The target is the bacterial UPF0235 protein J4N63_11135.

Target sequence: MAQKTQKIRITARLQPRASRDELPGRNDEGTMRARVKAAPADGAANAALLKLLARRLGIAKSKVSLVSGARARNKIVEIEGVTEAVIRKIIRHEGRLK

Starting nanobody, numbered sequentially along the chain: EVQLLESGGGEVQPGGSLRLSCAASGFTLGSYAMSWYRQAPGKQREWVSVIFSEGDTNYAESVKGRFTISRDNAKNTLYLQMSSLRAEDTAVYYCVRPSDPFFLNPNGPGAYWGQGTLVTVKP

The two are predicted to dock like this:
């Protein structure tokens, strides 16, 4: 019935110039860690982050956008098209026991 | 019991400055991500700024360069220094401890909100 999607904002910490693109999970503070091969210049690392997250969540790239932190370590990303519960299931604490 | 008490709101002319304070009790403020939100008349609440426990900050694009979030962990107090204020900054400002720092939407269980402090920027 209702097709209205909630806009969900999450925190992410981005490491550019990594050996591979990966989303290992959330750190102890809950911030999603992300690693991308792309360099930080010209917004390439930011774009790679958004693309990687969209792929992990199974949603269109247009449903993931950077709200804040273009030049900051901690970024705010806005997501449409999935629920908070779905995001929590897919983006978990880094792949080991806490 | 977690409590957040905002103060420092008031009337100001365009271009003016105000400092908002948020006294926290019932928890160690510096151990949590803390945020400011605001709600203008007739509008939905919107995120303004966040400071993470490690000290990093982020801002909504509309306030970047004009607002500074900070804290004094010894006083267990969060601050928002606002400058170059504009009419569109008129709102009730809320101090918030998010329920989960991963999610910035204030809708989750356990989110704690202050009562708000009104900032009015005269036209």
């Amino acid at each position: 019935m209702a097709q209205k999607t909630q806009k969900i904002r999450i925190t992410a910490r981005l490491q550019p110039r990594a050996s591979r693109d990966e989303l290992p999970g959330r750190n102890d503070e809950g911030t999603m860690r992300a690693r991308v091969k792309a360099a930080p210049a010209d917004g390439a690392a930011n774009a790679a982050l958004l693309k990687l997250l969209a792929r992990r969540l199974g949603i269109a790239k247009s449903k993931v956008s950077l709200v804040s932190g273009a030049r900051a370590r901690n970024k705010i990303v806005e997501i449409e098209g999935v629920t908070e519960a779905v995001i929590r299931k897919i983006i978990r604490h880094e792949g080991r026991l806490k | 019991e977690v409590q957040l008490l905002e103060s420092g709101g008031g009337e100001v002319q365009p271009g003016g400055s105000l400092r908002l304070s948020c006294a926290a009790s019932g928890f160690t403020l510096g151990s949590y991500a803390m945020s400011w939100y605001r709600q203008a008349p007739g509008k939905q609440r919107e995120w303004v700024s966040v400071i993470f426990s490690e000290g990093d900050t982020n801002y909504a694009e509309s306030v970047k360069g004009r607002f500074t979030i900070s804290r004094d962990n010894a006083k267990n107090t969060l601050y928002l220094q606002m400058s170059s204020l504009r009419a569109e900054d008129t709102a009730v400002y809320y101090c918030v401890r998010p329920s989960d720092p991963f999610f910035l939407n204030p809708n989750g269980p356990g989110a704690y909100w202050g009562q708000g402090t009104l900032v009015t920027v005269k036209p």

All structures and effects on binding described here were predicted by computation, and none was measured in an experiment.

## Round 1: A33L

Binder A33, in CDR1, had no consistent contact with the target. Its replacement by leucine was favored by the calculation, and the variant became the reference, the running best on which further edits were made. L33 formed a backbone hydrogen bond to target E29, while binder F102 lost contact with target G30. Since a leucine side chain cannot hydrogen-bond, it may have helped by positioning the loop.

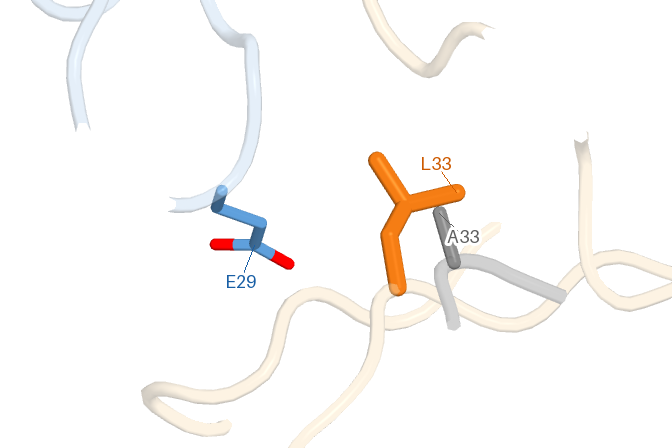
A33L, with the old side chain in gray, the new one in orange and target E29 in blue. Each close-up shows one of several predicted models, with close polar atoms joined by dashes; the text counts only contacts that most of the models share.

## Round 2: F102Y

In CDR3, F102 lay against target I10, R26, M32 and I87, its backbone hydrogen-bonded to that of T11. The calculation disfavored tyrosine here. Y102 kept the backbone bond and reached target I91 but left M32 and I87, suggesting that the added hydroxyl fitted poorly in this largely nonpolar pocket.

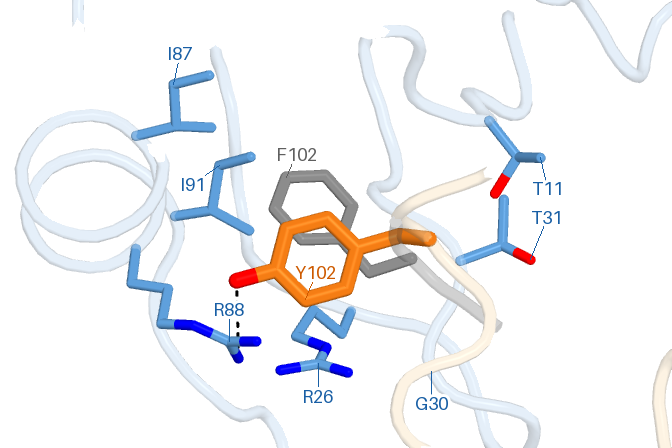
F102Y among target residues including T11, R26, I87 and I91.

## Round 3: L104Y

Tyrosine next replaced CDR3 residue L104, which paired with the backbone of target R9 and rested on the strand residues R9, T11 and I76. This edit was strongly disfavored. No reliable binding pose emerged, so crowding by the larger ring is only a possible explanation.

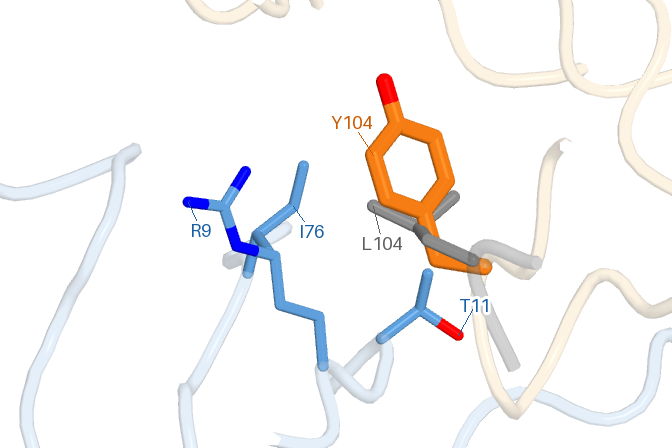
L104Y with target R9, T11 and I76.

## Round 4: T57N

T57, in CDR2, made no lasting contact with the target. The calculation was indifferent to asparagine, and threonine was retained. N57 likewise found no partner, and a new salt bridge between binder D56 and target R13 brought no evident gain.

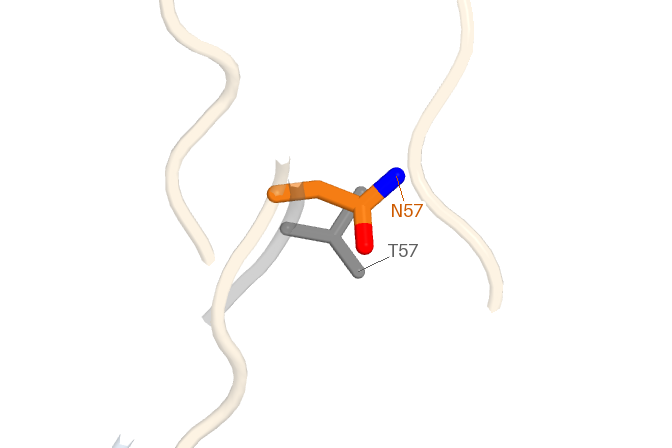
T57N, with no target residue near enough to be drawn.

## Round 5: D100N

D100, in CDR3, formed salt bridges with target R26 and R88. Asparagine, similar in shape but uncharged, was disfavored. N100 only grazed R88, and binder S53 lost its backbone hydrogen bond to target E29. The negative charge was probably what suited this position to the arginines.

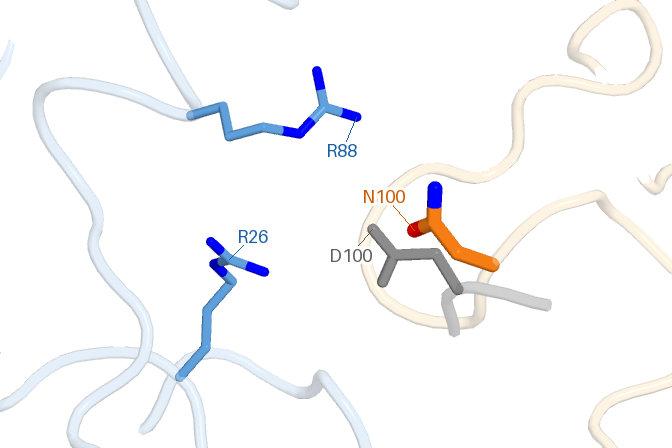
D100N beside target R26 and R88.

## Round 6: L104R

Arginine was placed at binder position 104, where leucine had covered target R9, T11 and I76. The calculation heavily disfavored the variant and could not place it on the target with confidence. A long, positive side chain would plausibly be unwelcome beside R9 and the nonpolar I76.

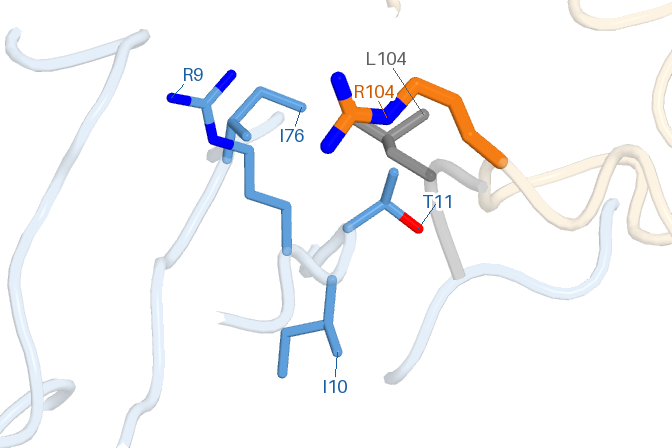
L104R superimposed on the reference pose, with target R9, I10, T11 and I76.

## Round 7: F52L

The ring of F52, in CDR2, sat against target T11 and N74. Substituting leucine was disfavored by the calculation. L52 touched N74 but no longer T11, and the backbone bond from binder S53 to target E29 disappeared. The smaller side chain apparently could not span the same surface.

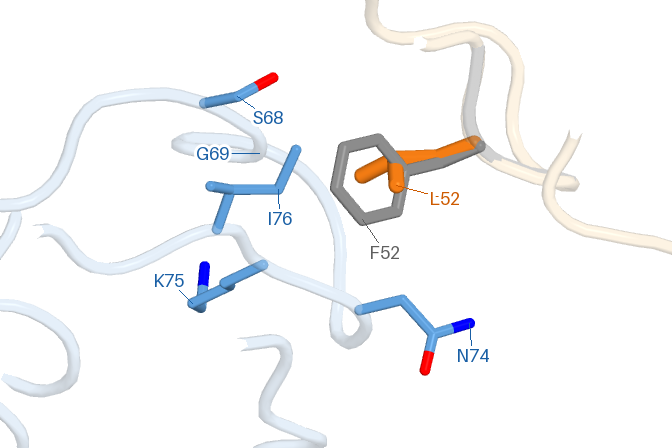
F52L, with the old binder superimposed on the new pose, near target S68, N74 and I76.

## Round 8: F103E

Glutamate replaced CDR3 residue F103, which nestled between I8 and I10 on a target strand and the helical residues E84, I87 and R88. The edit was disfavored by a wide margin. No dependable pose was obtained, but exchanging a large hydrophobic ring for a negative charge near the isoleucines and E84 was the likely cost.

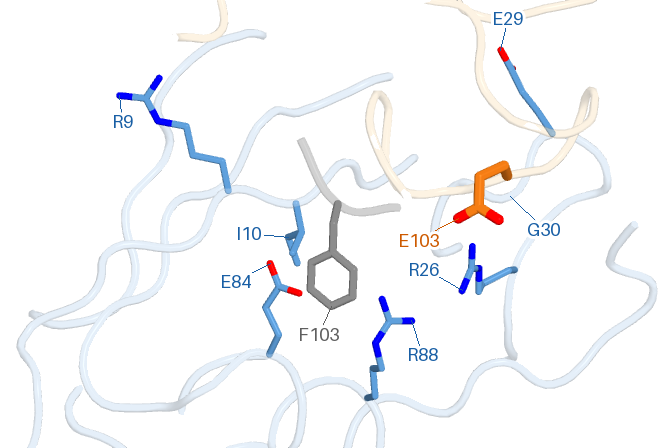
F103E superimposed on the reference pose, with target residues including I10, E84 and R88.

## Round 9: L104E

Glutamate was also tried in place of binder L104, against target R9, T11 and I76. It was disfavored, though less severely than tyrosine or arginine. E104 preserved the backbone bond with R9 but none of the leucine's packing. Binder N58 also left target I76, and binder S53 lost its backbone bond to target E29. Together, these variants suggested a need for a nonpolar side chain of moderate size.

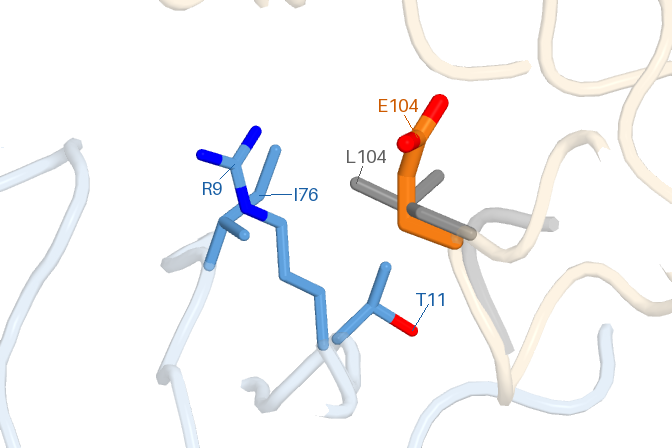
L104E with target R9, T11 and I76.

## Round 10: L33H

Binder L33, with its backbone hydrogen bond to target E29, was changed to histidine. The calculation disfavored the exchange. H33 touched target T11 and hydrogen-bonded to T31, but the hydrogen bonds from binder positions 33 and 53 to E29 vanished, as did the contact of binder N58 with target I76. The new interactions seemingly did not repay those displaced.

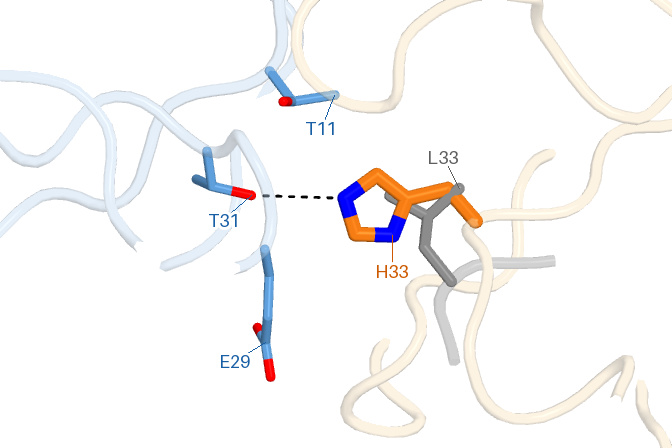
L33H near target T11, E29 and T31.

## Round 11: P101K

P101, in CDR3, made a backbone hydrogen bond to target T11. Lysine was neither favored nor disfavored, so proline stayed. K101 kept that bond and leaned on target E29. This perhaps offset the losses elsewhere: the backbone bond of binder S53 to E29, the salt bridge of binder D100 with target R26, and the packing of binder L104 against target R9.

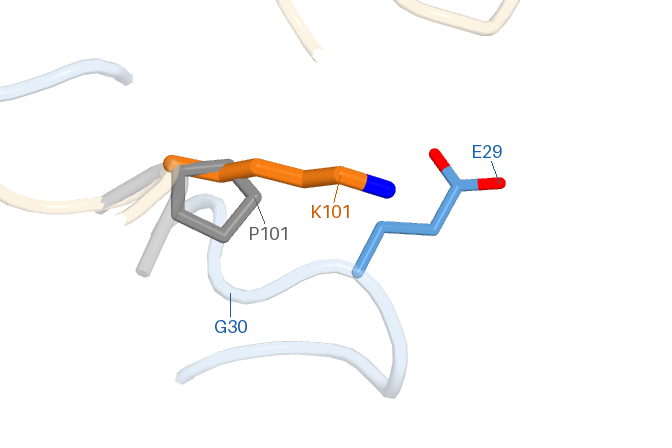
P101K beside target E29 and G30.

## Round 12: F52M

Methionine replaced binder F52 over target T11 and N74. Like leucine, it was disfavored by the calculation. M52 reached both target residues, although binder S53 again lost its backbone bond to target E29. That loss had been tolerated in round 11, so the contacts did not fully explain the result. A flat, rigid ring may fit here better than an aliphatic chain.

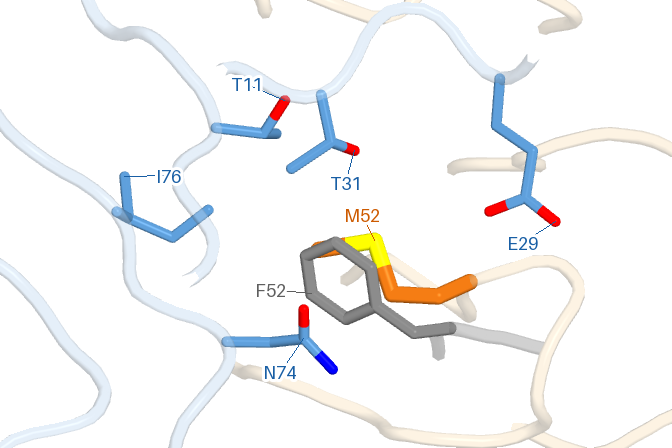
F52M with target T11, E29, T31, N74 and I76.

## Round 13: F102L

Leucine was substituted for binder F102 in the pocket lined by target I10, R26, M32 and I87. The calculation strongly favored this edit, which joined A33L in the reference. L102 kept the backbone bond with target T11 and settled against I10, R26 and I91, while binder F52 gained contact with target T31. Given the tyrosine result, the pocket seemed to prefer a smaller hydrophobic group, perhaps allowing neighboring loops to sit closer.

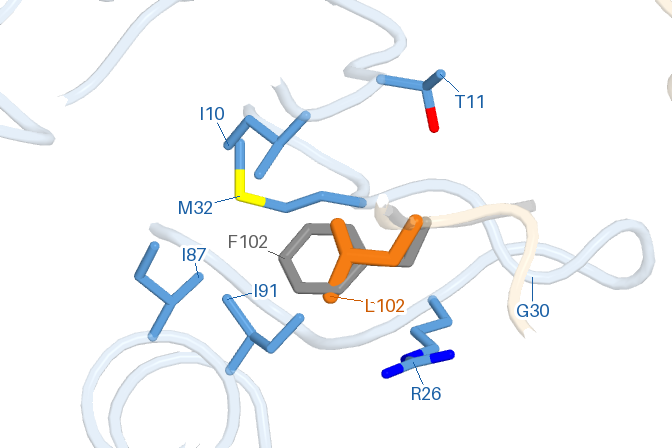
F102L among target residues including I10, R26, M32, I87 and I91.

## Round 14: G108S

G108, further along CDR3, had no stable contact with the target. Serine was favored by the calculation and was carried into the reference. S108 made no such contact either, leaving the gain unexplained by the interface. One possibility is that replacing glycine reduced the flexibility of the loop.

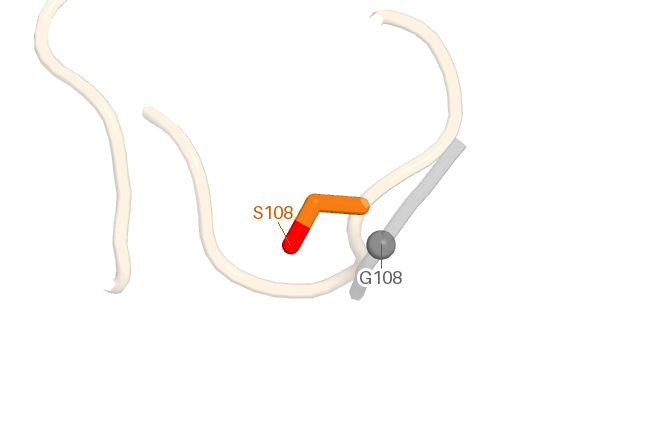
G108S, with no target residue close enough to appear.

## Round 15: S53N

S53, in CDR2, held target E29 through both backbone and side-chain hydrogen bonds. Asparagine made essentially no difference to the calculation and was not adopted. N53 retained the backbone bond and lay against E29, apparently an even trade, although binder E54 lost a hydrogen bond to target N74 and binder P101 lost contact with E29.

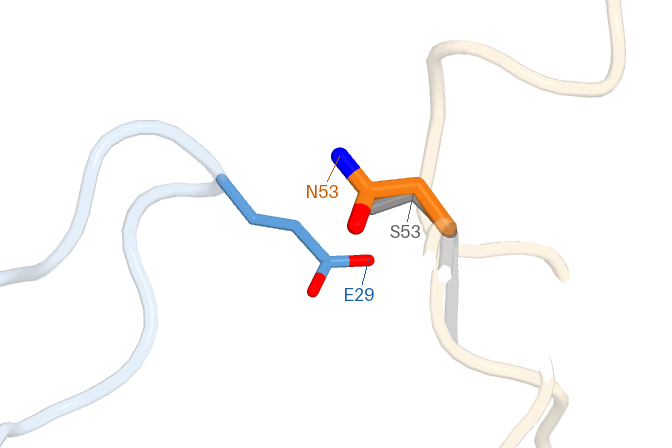
S53N beside target E29.

## Round 16: D100Y

Tyrosine replaced binder D100, the salt-bridge partner of target R26 and R88. This variant was strongly disfavored. Y100 rested against the arginines without pairing with their charges, and binder Y59 lost its backbone hydrogen bond to target S68. As with asparagine, the missing charge was the probable cause, here perhaps aggravated by bulk.

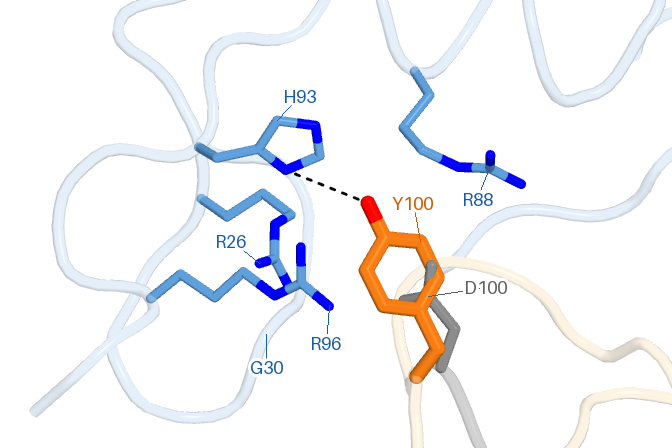
D100Y with target R26, G30, R88, H93 and R96.

## Round 17: L102F

Binder L102, now touching target I10, R26, M32 and I91, was returned to phenylalanine. The calculation sharply disfavored the reversal. F102 kept those neighbors and added I87, but binder L33 and F52 no longer packed against target E29, and F52 also left target T31. In agreement with round 13, the larger ring appeared to fill its pocket at the expense of the fit nearby.

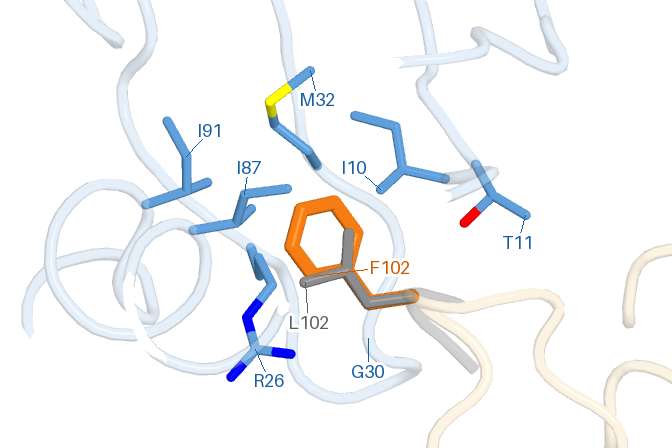
L102F among target residues including I10, R26, M32, I87 and I91.

## Round 18: P101Y

In the reference, binder P101 touched target E29 as well as making its backbone bond to T11. Tyrosine was heavily disfavored by the calculation. Y101 maintained both interactions and reached target G30, but binder L33 lost its hold on E29 and binder F52 parted from target T31. Because flexible lysine had been tolerated in an earlier reference, the broad, rigid ring may have wedged this target loop away from CDR1 and CDR2.

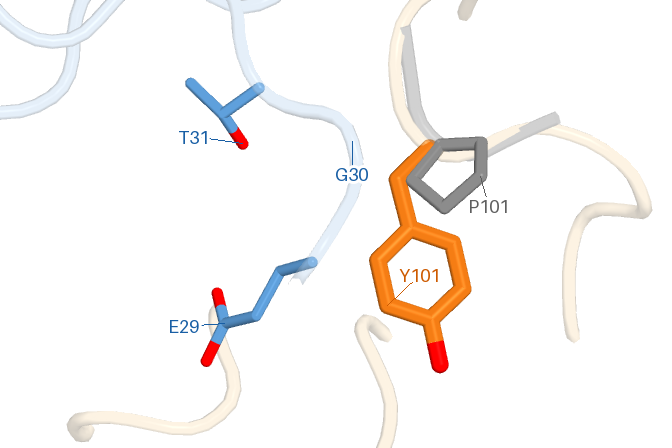
P101Y beside target E29, G30 and T31.

## The resulting design

The best design overall carried A33L, F102L and G108S, and the calculation strongly favored it over the starting nanobody. Its interface was predicted with confidence.

Final sequence: EVQLLESGGGEVQPGGSLRLSCAASGFTLGSYLMSWYRQAPGKQREWVSVIFSEGDTNYAESVKGRFTISRDNAKNTLYLQMSSLRAEDTAVYYCVRPSDPLFLNPNSPGAYWGQGTLVTVKP

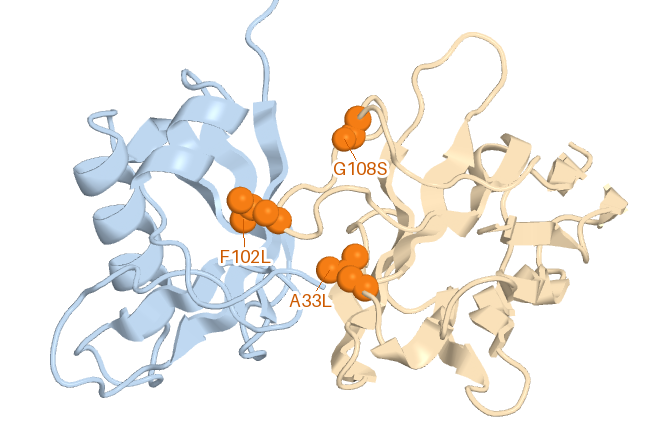
The whole final complex, with the target in pale blue, the binder in pale orange and the side chains that differ from the start as orange spheres.

Against this target, the predictions favor a CDR3 that pairs its backbone with target R9 and T11 and presents closely fitted side chains. Binder position 100 calls for a negative charge facing target R26 and R88. Position 102 prefers leucine to an aromatic ring, position 103 is suited by a large hydrophobic group between the target's strand and helix, and position 104 by leucine over target T11 and I76. Away from the contact surface, serine is favored over glycine at 108.

In the other binder loops, the predictions favor leucine at 33, an aromatic ring at 52, and side chains that preserve the contacts with target E29 and T31. They argue against removing the charge at 100, placing aromatic rings at 101, 102 or 104, and introducing a charge at 103 or 104. A larger side chain that touches more of the target can still weaken predicted binding if its neighbors lose their fit.